Designing a small helical binder for Orenia hemerythrin

The binder covered a helical surface of hemerythrin from Orenia, where aromatic side chains lay among acidic and basic ones. It was an 88-residue minibinder that met this surface mainly with its second and fourth helices. Every structure and outcome described here was computed rather than measured.

Target sequence: MFIKWADDFNIGIELIDRQHQEIFRQTNNFLKKLEKNKDNREKSTETVEHLFYFLSDYFVTHFNDEEELQLKYKYPKYERHKEIHQNFIRKINKIKYEFFDEEESIDELVEIITDKIMEWLINHIAEEDTKISEYIKTHDIK

Starting binder sequence: MSSLAEEVGKVISEMIKNGADVLDVYFYVRKVDEEFLKNLSEEEKIKLAKVYYNAYKSFKGEDAFLLADLIRAGAMREAFEEYKKKNQ

Backbone model:
């Protein structure tokens, strides 16, 4: 287990919490596969490609679902939150291109995924996503 | 000969029969979309959406949710959602 899920990461919105947990679960599975297949260049390359397909695609769906929820409840910081999401998608793509273009090691990639993607997600949940939940709760909009 | 949708459906069915998981199926789907989708007619897209819906229905619980979430990220999102809505 490279990245530990904690129940206090749940924000109280079932769809969003399920998706956050799925990101942790699948990212950990990919990192385990990378560790297992370090000595097989072909399998490692395929696993890295699949990791980035998962990360980029799943975050797109996840962010779209969050943004739809924000629009439904007329969350006042929707545009700022959307911009944060867009910047992060670009960051994922940049990390992907730098890995393949600069021929980074698997160990370097594991550190980058942990520190740049997953730590970002934990902080984003704590600092931004919880405010959506608090807004819905205090404004009782249905 | 067989249409793209028929060939893709056969491949997915064989993958599942041989123990492929949700992500294995999705990565094949992603490759199909990337390689062929921009050259498909609307009729062909509808047939392909049916194939992806059948794949989604082959899984249960969290695995079905995962596959649907991943398909919704891509170019087949609208066709998949429309087919799913009509066939629930």
């Amino acid at each position: 287990m490279f990245i530990k899920w904690a129940d206090d990461f749940n924000i109280g919105i079932e769809l969003i919490d399920r998706q956050h947990q799925e990101i942790f679960r699948q990212t950990n599975n990919f990192l385990k596969k990378l560790e297992k297949n370090k000595d097989n260049r072909e399998k490692s390359t395929e696993t890295v490609e699949h990791l980035f397909y998962f990360l980029s695609d799943y975050f797109v769906t996840h962010f779209n679902d969050e943004e739809e929820l924000q629009l439904k409840y007329k969350y006042p910081k929707y545009e700022r939150h959307k911009e944060i999401h867009q910047n992060f998608i670009r960051k994922i793509n940049k990390i992907k291109y730098e890995f393949f273009d600069e021929e980074e090691s698997i160990d370097e990639l594991v550190e980058i995924i942990t520190d740049k993607i997953m730590e970002w997600l934990i902080n984003h949940i704590a600092e931004e996503d919880t405010k959506i939940s608090e807004y819905i709760k205090t404004h009782d909009i249905k | 000969m067989s249409s793209l949708a028929e060939e893709v459906g056969k491949v997915i069915s064989e993958m599942i029969k041989n123990g492929a998981d949700v992500l294995d199926v999705y990565f094949y789907v992603r490759k199909v979309d990337e390689e062929f989708l921009k050259n498909l007619s609307e009729e062909e897209k509808i047939k392909l959406a049916k194939v992806y819906y059948n794949a989604y229905k082959s899984f249960k619980g969290e695995d079905a949710f995962l596959l649907a979430d991943l398909i919704r990220a891509g170019a087949m999102r609208e066709a998949f959602e429309e087919y799913k809505k009509k066939n629930q």

Each variant was built from the best design so far, called the baseline, and compared with it.

The first variant changed arginine 30 to phenylalanine in helix 2. The arginine had rested against the target's Tyr53 and formed a salt bridge with its Asp57. The substitution was predicted to destabilize the complex greatly. The new ring still met Tyr53 but could not pair with Asp57, which probably explained part of the loss.

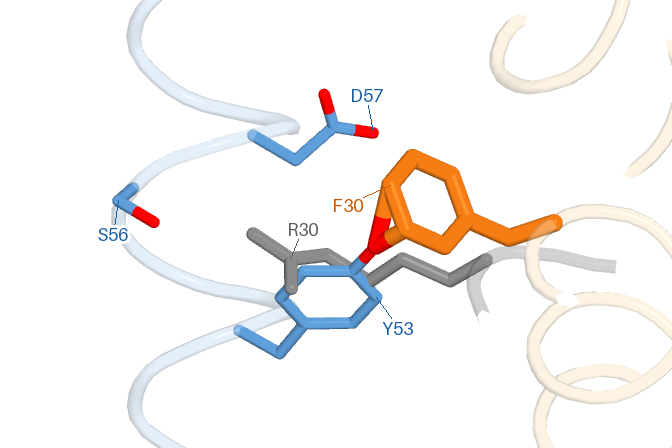
Arginine 30 to phenylalanine near target Tyr53 and Asp57, with the old side chain gray, the new one orange and target residues blue. Dashes in these pictures mark polar contacts in a single prediction; the description keeps to bonds found in a majority of the models.

In helix 4, arginine 72 to tyrosine was combined with alanine 73 to serine. Arg72 had touched target Thr61 and paired with Asp65, while Ala73 lay against target Asp57 and Val60 and made a backbone hydrogen bond to Thr61. This variant came out far behind in the prediction. No reliable pose emerged, and the two effects could not be separated.

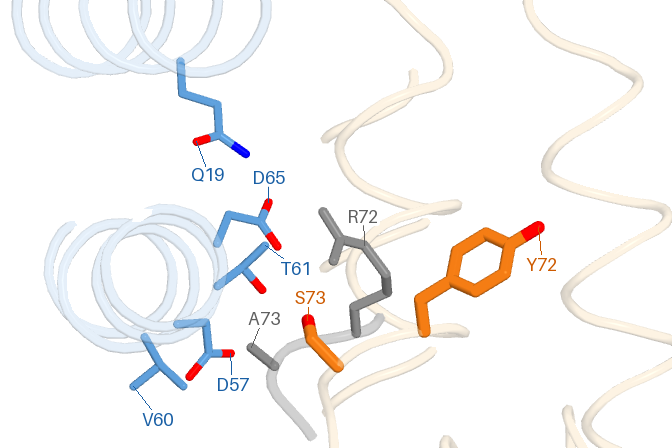
Arginine 72 to tyrosine and alanine 73 to serine, overlaid on the baseline pose near target Thr61 and Asp65.

Another variant changed phenylalanine 27 to leucine and arginine 30 to proline. On the target, Phe27 had touched Phe30, His50 and Tyr53, and Arg30 had held Tyr53 and Asp57. The prediction put the pair far behind. Leucine missed target Phe30, while proline made no lasting contact and may also have disturbed the helix.

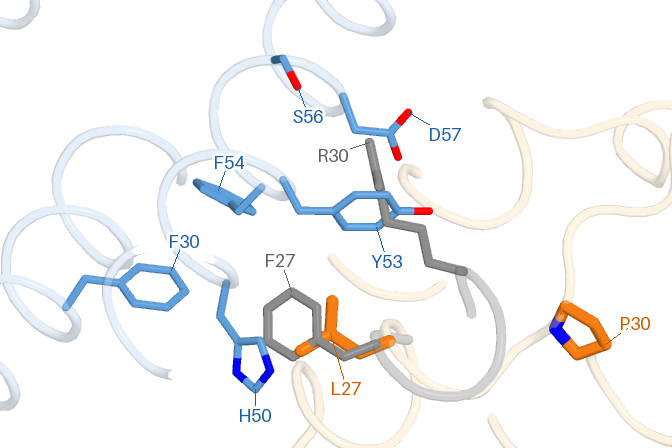
Phenylalanine 27 to leucine and arginine 30 to proline, near target Phe30, His50, Tyr53 and Asp57.

Alanine 73 to glutamate replaced the methyl group beside target Asp57 and Val60. It was predicted to destabilize the complex severely, and the binder could not be placed with confidence. A longer, negative side chain plausibly suited neither the space nor the neighboring aspartate.

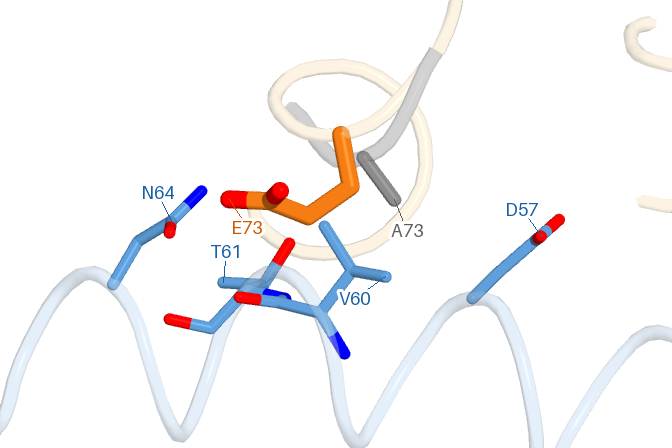
Alanine 73 to glutamate, overlaid on the baseline pose near target Asp57 and Val60.

Leucine 23 to serine altered a helix 2 residue that leaned on the target's Phe30. The variant fell far behind in the prediction. Serine only grazed target His50, suggesting that a small polar group was a poor replacement for leucine's hydrophobic bulk.

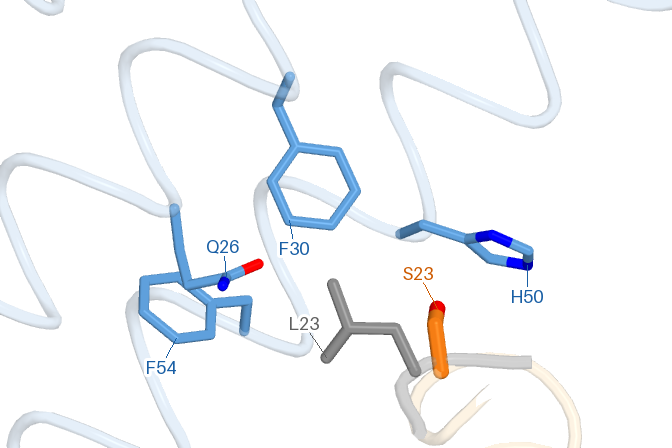
Leucine 23 to serine, near target Phe30 and His50.

Tyrosine 26 to arginine came with leucine 66 to arginine. Tyr26 had hydrogen-bonded to target Asp57, and Leu66 had nestled against target Glu22, Gln26 and Tyr58. Together the substitutions were predicted to be strongly destabilizing. Despite the acidic residues nearby, there was no trustworthy pose from which to read a cause.

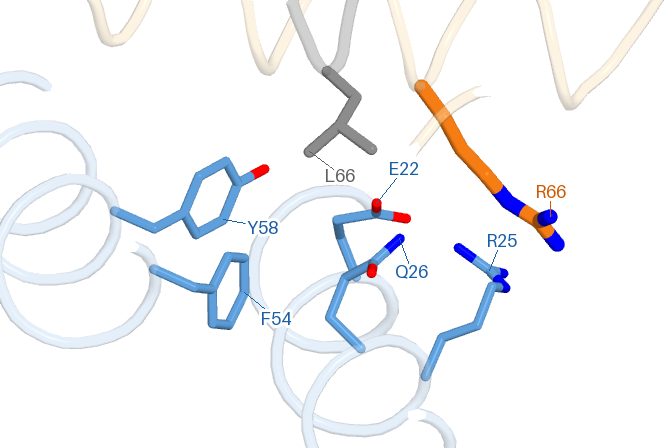
Leucine 66 to arginine, near target Glu22, Gln26 and Tyr58.

Alanine 73 to phenylalanine put a ring at the position touching target Asp57 and Val60. It came out far behind in the prediction. The ring met both residues, but the backbone hydrogen bond to target Thr61 disappeared, as did the binder's Arg72 packing there. The bulk may have propped the helices apart.

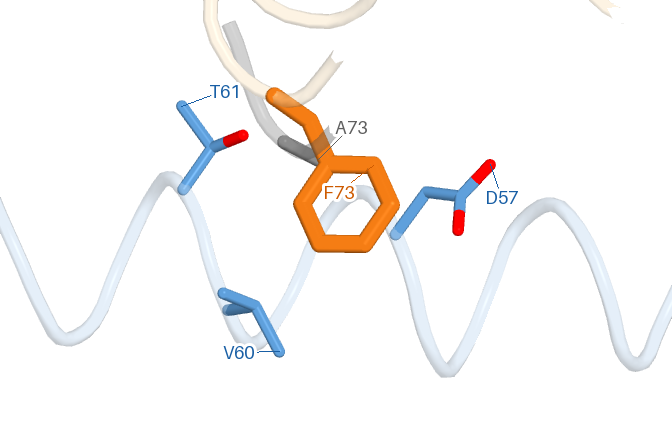
Alanine 73 to phenylalanine, near target Asp57, Val60 and Thr61.

Leucine 66 to asparagine placed a polar group where leucine had met target Glu22, Gln26 and Tyr58. A large destabilization was predicted. Asparagine hydrogen-bonded to Glu22 but lost the other two partners, so the new bond apparently could not make up for leucine's packing.

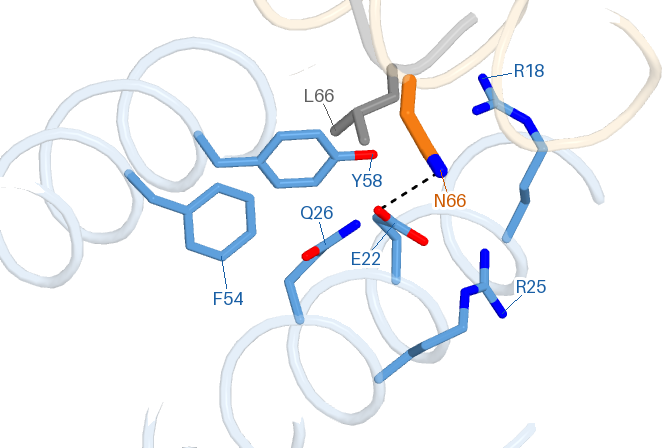
Leucine 66 to asparagine, near target Glu22, Gln26 and Tyr58.

Next came phenylalanine 36 to tyrosine in helix 2, with phenylalanine 65 to leucine in helix 4. Phe36 had no regular target partner, whereas Phe65 lay against target Arg18. The pair was predicted to stabilize the complex, and both substitutions entered the baseline. Leu65 kept the Arg18 contact, Tyr36 gained none, and binder Leu70 now reached target Asp57. Helix 4 may have settled more comfortably, though neither substitution could be credited alone.

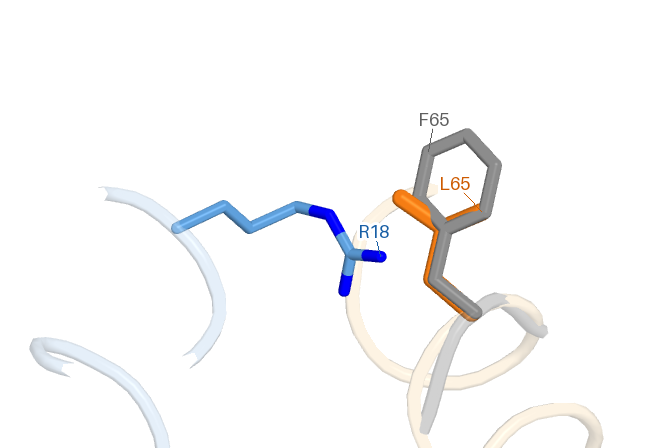
Phenylalanine 65 to leucine, beside target Arg18.

Aspartate 63 to alanine was paired with arginine 72 to glutamate. In this baseline, the two helix 4 residues formed salt bridges with target Arg25 and Asp65, respectively. The variant landed far behind in the prediction. Both bridges vanished, and Glu72 only brushed target Thr61. Repulsion from Asp65 may have added to the cost.

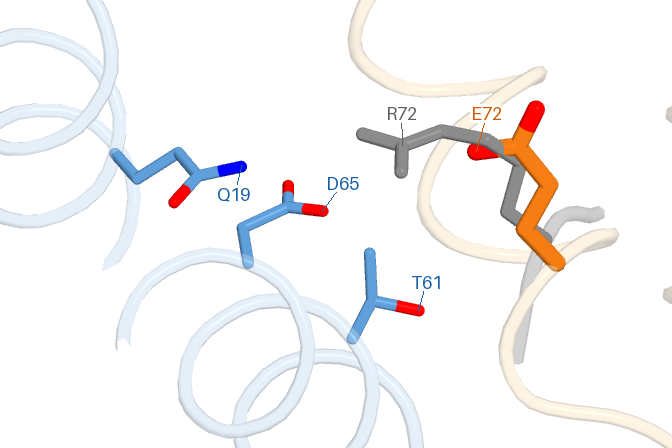
Arginine 72 to glutamate, near target Thr61 and Asp65.

Arginine 30 to leucine revisited the partner of target Tyr53 and Asp57. It was predicted to destabilize the complex. Like phenylalanine earlier, leucine preserved the Tyr53 contact without the salt bridge, again suggesting that the positive charge mattered.

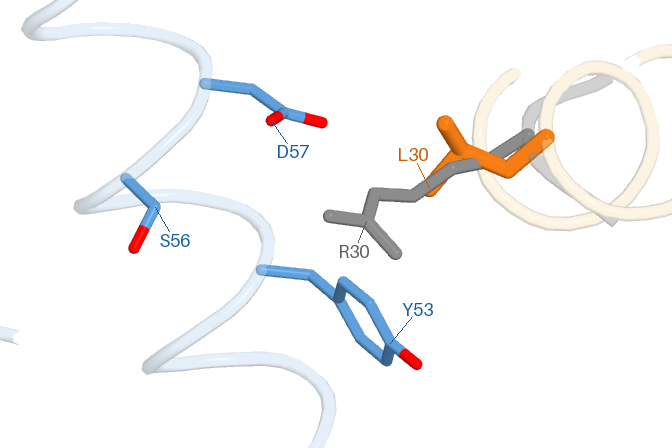
Arginine 30 to leucine, near target Tyr53 and Asp57.

Phenylalanine 27 to tyrosine and arginine 30 to methionine changed residues that together covered target His50, Tyr53 and Asp57. This variant came out behind in the prediction. Tyrosine kept His50 and Tyr53, and methionine also touched Tyr53. The missing Asp57 salt bridge was the likeliest cause, although the added hydroxyl could have contributed.

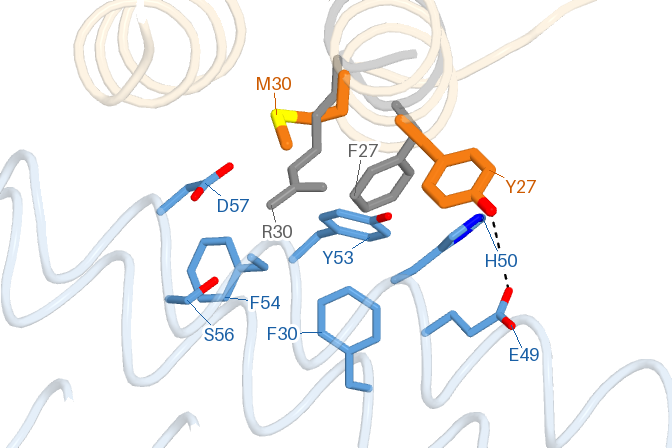
Phenylalanine 27 to tyrosine and arginine 30 to methionine, near target His50, Tyr53 and Asp57.

Phenylalanine 27 to histidine accompanied aspartate 69 to glutamate. Phe27 had touched target His50 and Tyr53. Asp69, in helix 4, had paired with target Arg18 and hydrogen-bonded to Tyr58 and, through a backbone contact, Thr61, while sitting near the like-charged Asp65. The combination was predicted to destabilize the complex. Yet the favorable contacts survived, and His27 and Glu69 added hydrogen bonds to target His50 and Gln19, respectively. The contacts did not explain this result.

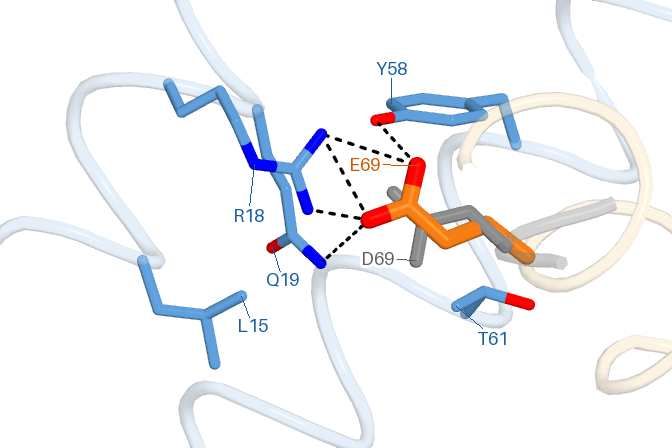
Aspartate 69 to glutamate, near target Arg18, Gln19 and Tyr58.

Tyrosine 26 to phenylalanine removed the hydroxyl that bonded to target Asp57. The variant came out behind in the prediction. The ring still rested on Asp57, pointing to the lost hydrogen bond as a likely cost in this baseline.

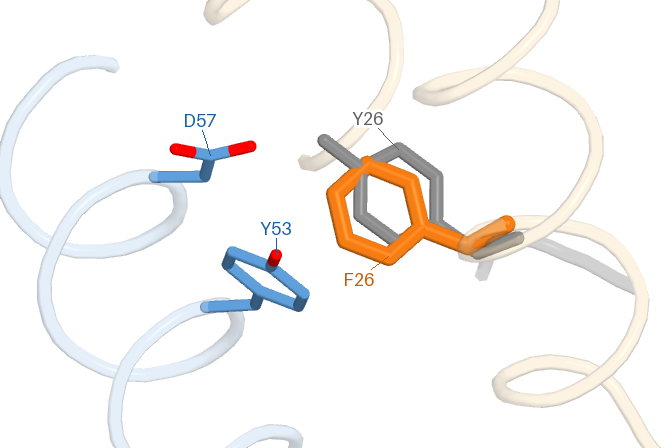
Tyrosine 26 to phenylalanine, near target Tyr53 and Asp57.

Aspartate 69 to proline was tried with arginine 77 to serine. Asp69 had engaged target Arg18, Tyr58 and Thr61, and Arg77, in helix 5, had paired with target Glu68. The prediction placed this variant far behind. Both salt bridges were gone, proline scarcely reached Thr61, and the binder's Leu23, Leu65 and Leu66 lost packing. Proline may also have distorted helix 4.

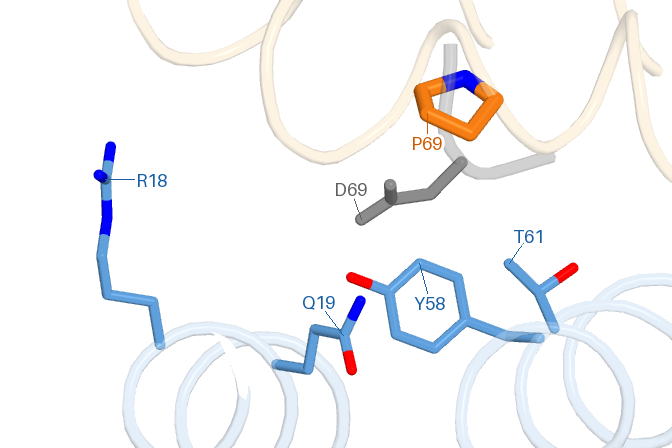
Aspartate 69 to proline, near target Arg18, Tyr58 and Thr61.

Arginine 72 to histidine shortened the side chain that reached target Thr61 and Asp65. It was predicted to destabilize the complex sharply. Histidine made only glancing contact with Thr61 and no salt bridge, implying that this position needed arginine's length and charge.

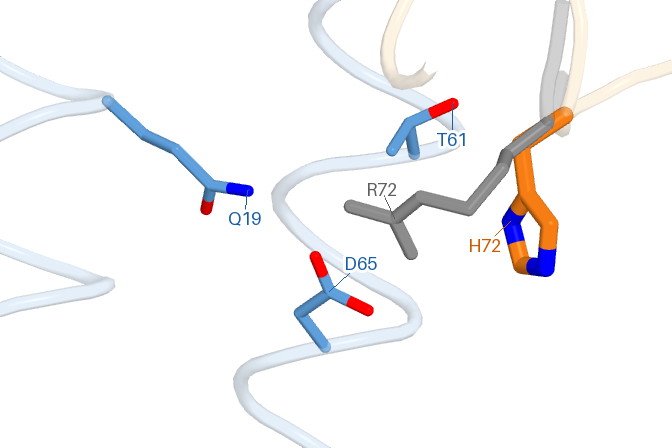
Arginine 72 to histidine, near target Thr61 and Asp65.

Alanine 73 to glycine removed the methyl group facing target Asp57 and Val60. This variant came out ahead in the prediction and became the baseline. Glycine retained the backbone hydrogen bond to target Thr61. The binder's Arg30 now packed against Asp57 and its Glu34 hydrogen-bonded to target Tyr53, although binder Leu23, Leu66 and Leu70 each gave up some packing. Having no side chain here may have let the binder settle at a more favorable angle.

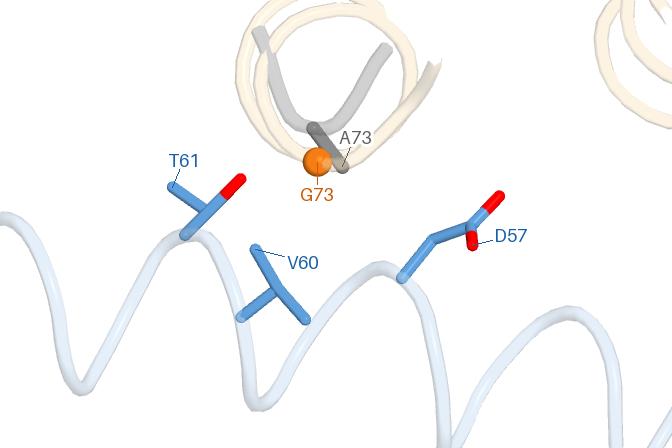
Alanine 73 to glycine, near target Asp57, Val60 and Thr61.

Tyrosine 26 to phenylalanine then returned alongside lysine 50 to glutamate. Tyr26 still hydrogen-bonded to target Asp57, while Lys50, in helix 3, had no consistent target contact. The variant came out about level in the prediction and was not kept. Phe26 lost the bond but touched target Tyr53 as well as Asp57, and Glu50 found no partner on the target. The extra packing, the charge change or the Gly73 background might have offset the loss.

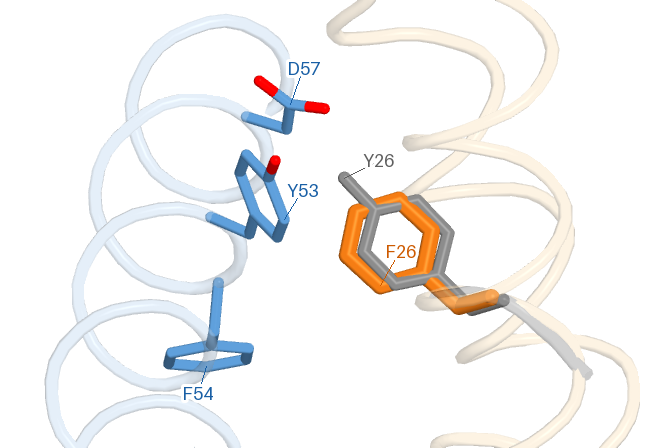
Tyrosine 26 to phenylalanine, near target Tyr53, Phe54 and Asp57.

The best design overall carried phenylalanine 36 to tyrosine, phenylalanine 65 to leucine and alanine 73 to glycine. It came out ahead of the starting binder in the prediction, with a confidently modelled interface.

Final binder sequence: MSSLAEEVGKVISEMIKNGADVLDVYFYVRKVDEEYLKNLSEEEKIKLAKVYYNAYKSFKGEDALLLADLIRGGAMREAFEEYKKKNQ

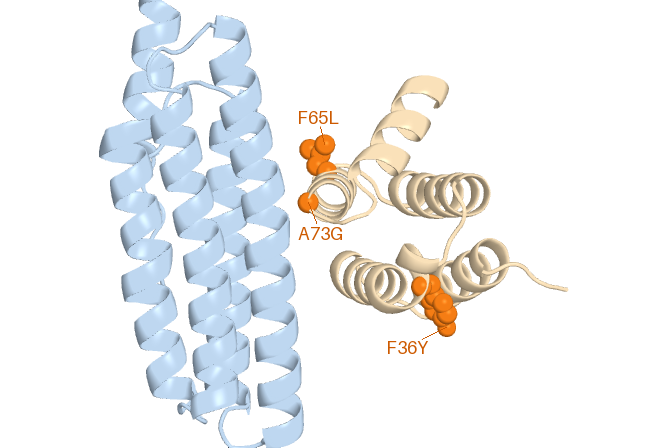
The final complex, with the target pale blue, the binder pale orange and side chains that differ from the start as orange spheres.

For this target, the predictions favored complementary charges around hydrophobic packing. Binder Arg30 and Arg72 supplied long, positive side chains for target Asp57 and Asp65. Binder Asp69 engaged target Arg18 and Tyr58, and Arg77 paired with target Glu68, though neither was changed alone. Among the binder's packing residues, the predictions preferred leucine to the polar replacements tried at 23 and 66, and the best design had Phe27, Leu65 and Leu70 against the target. Tyrosine was the safer choice at 26, and glycine did best at 73.

The changes to avoid, by these predictions, were removing the positive charge at binder position 30 or 72, adding bulk or negative charge at 73, trading leucine packing for polar contacts, and probably placing proline in either main interface helix.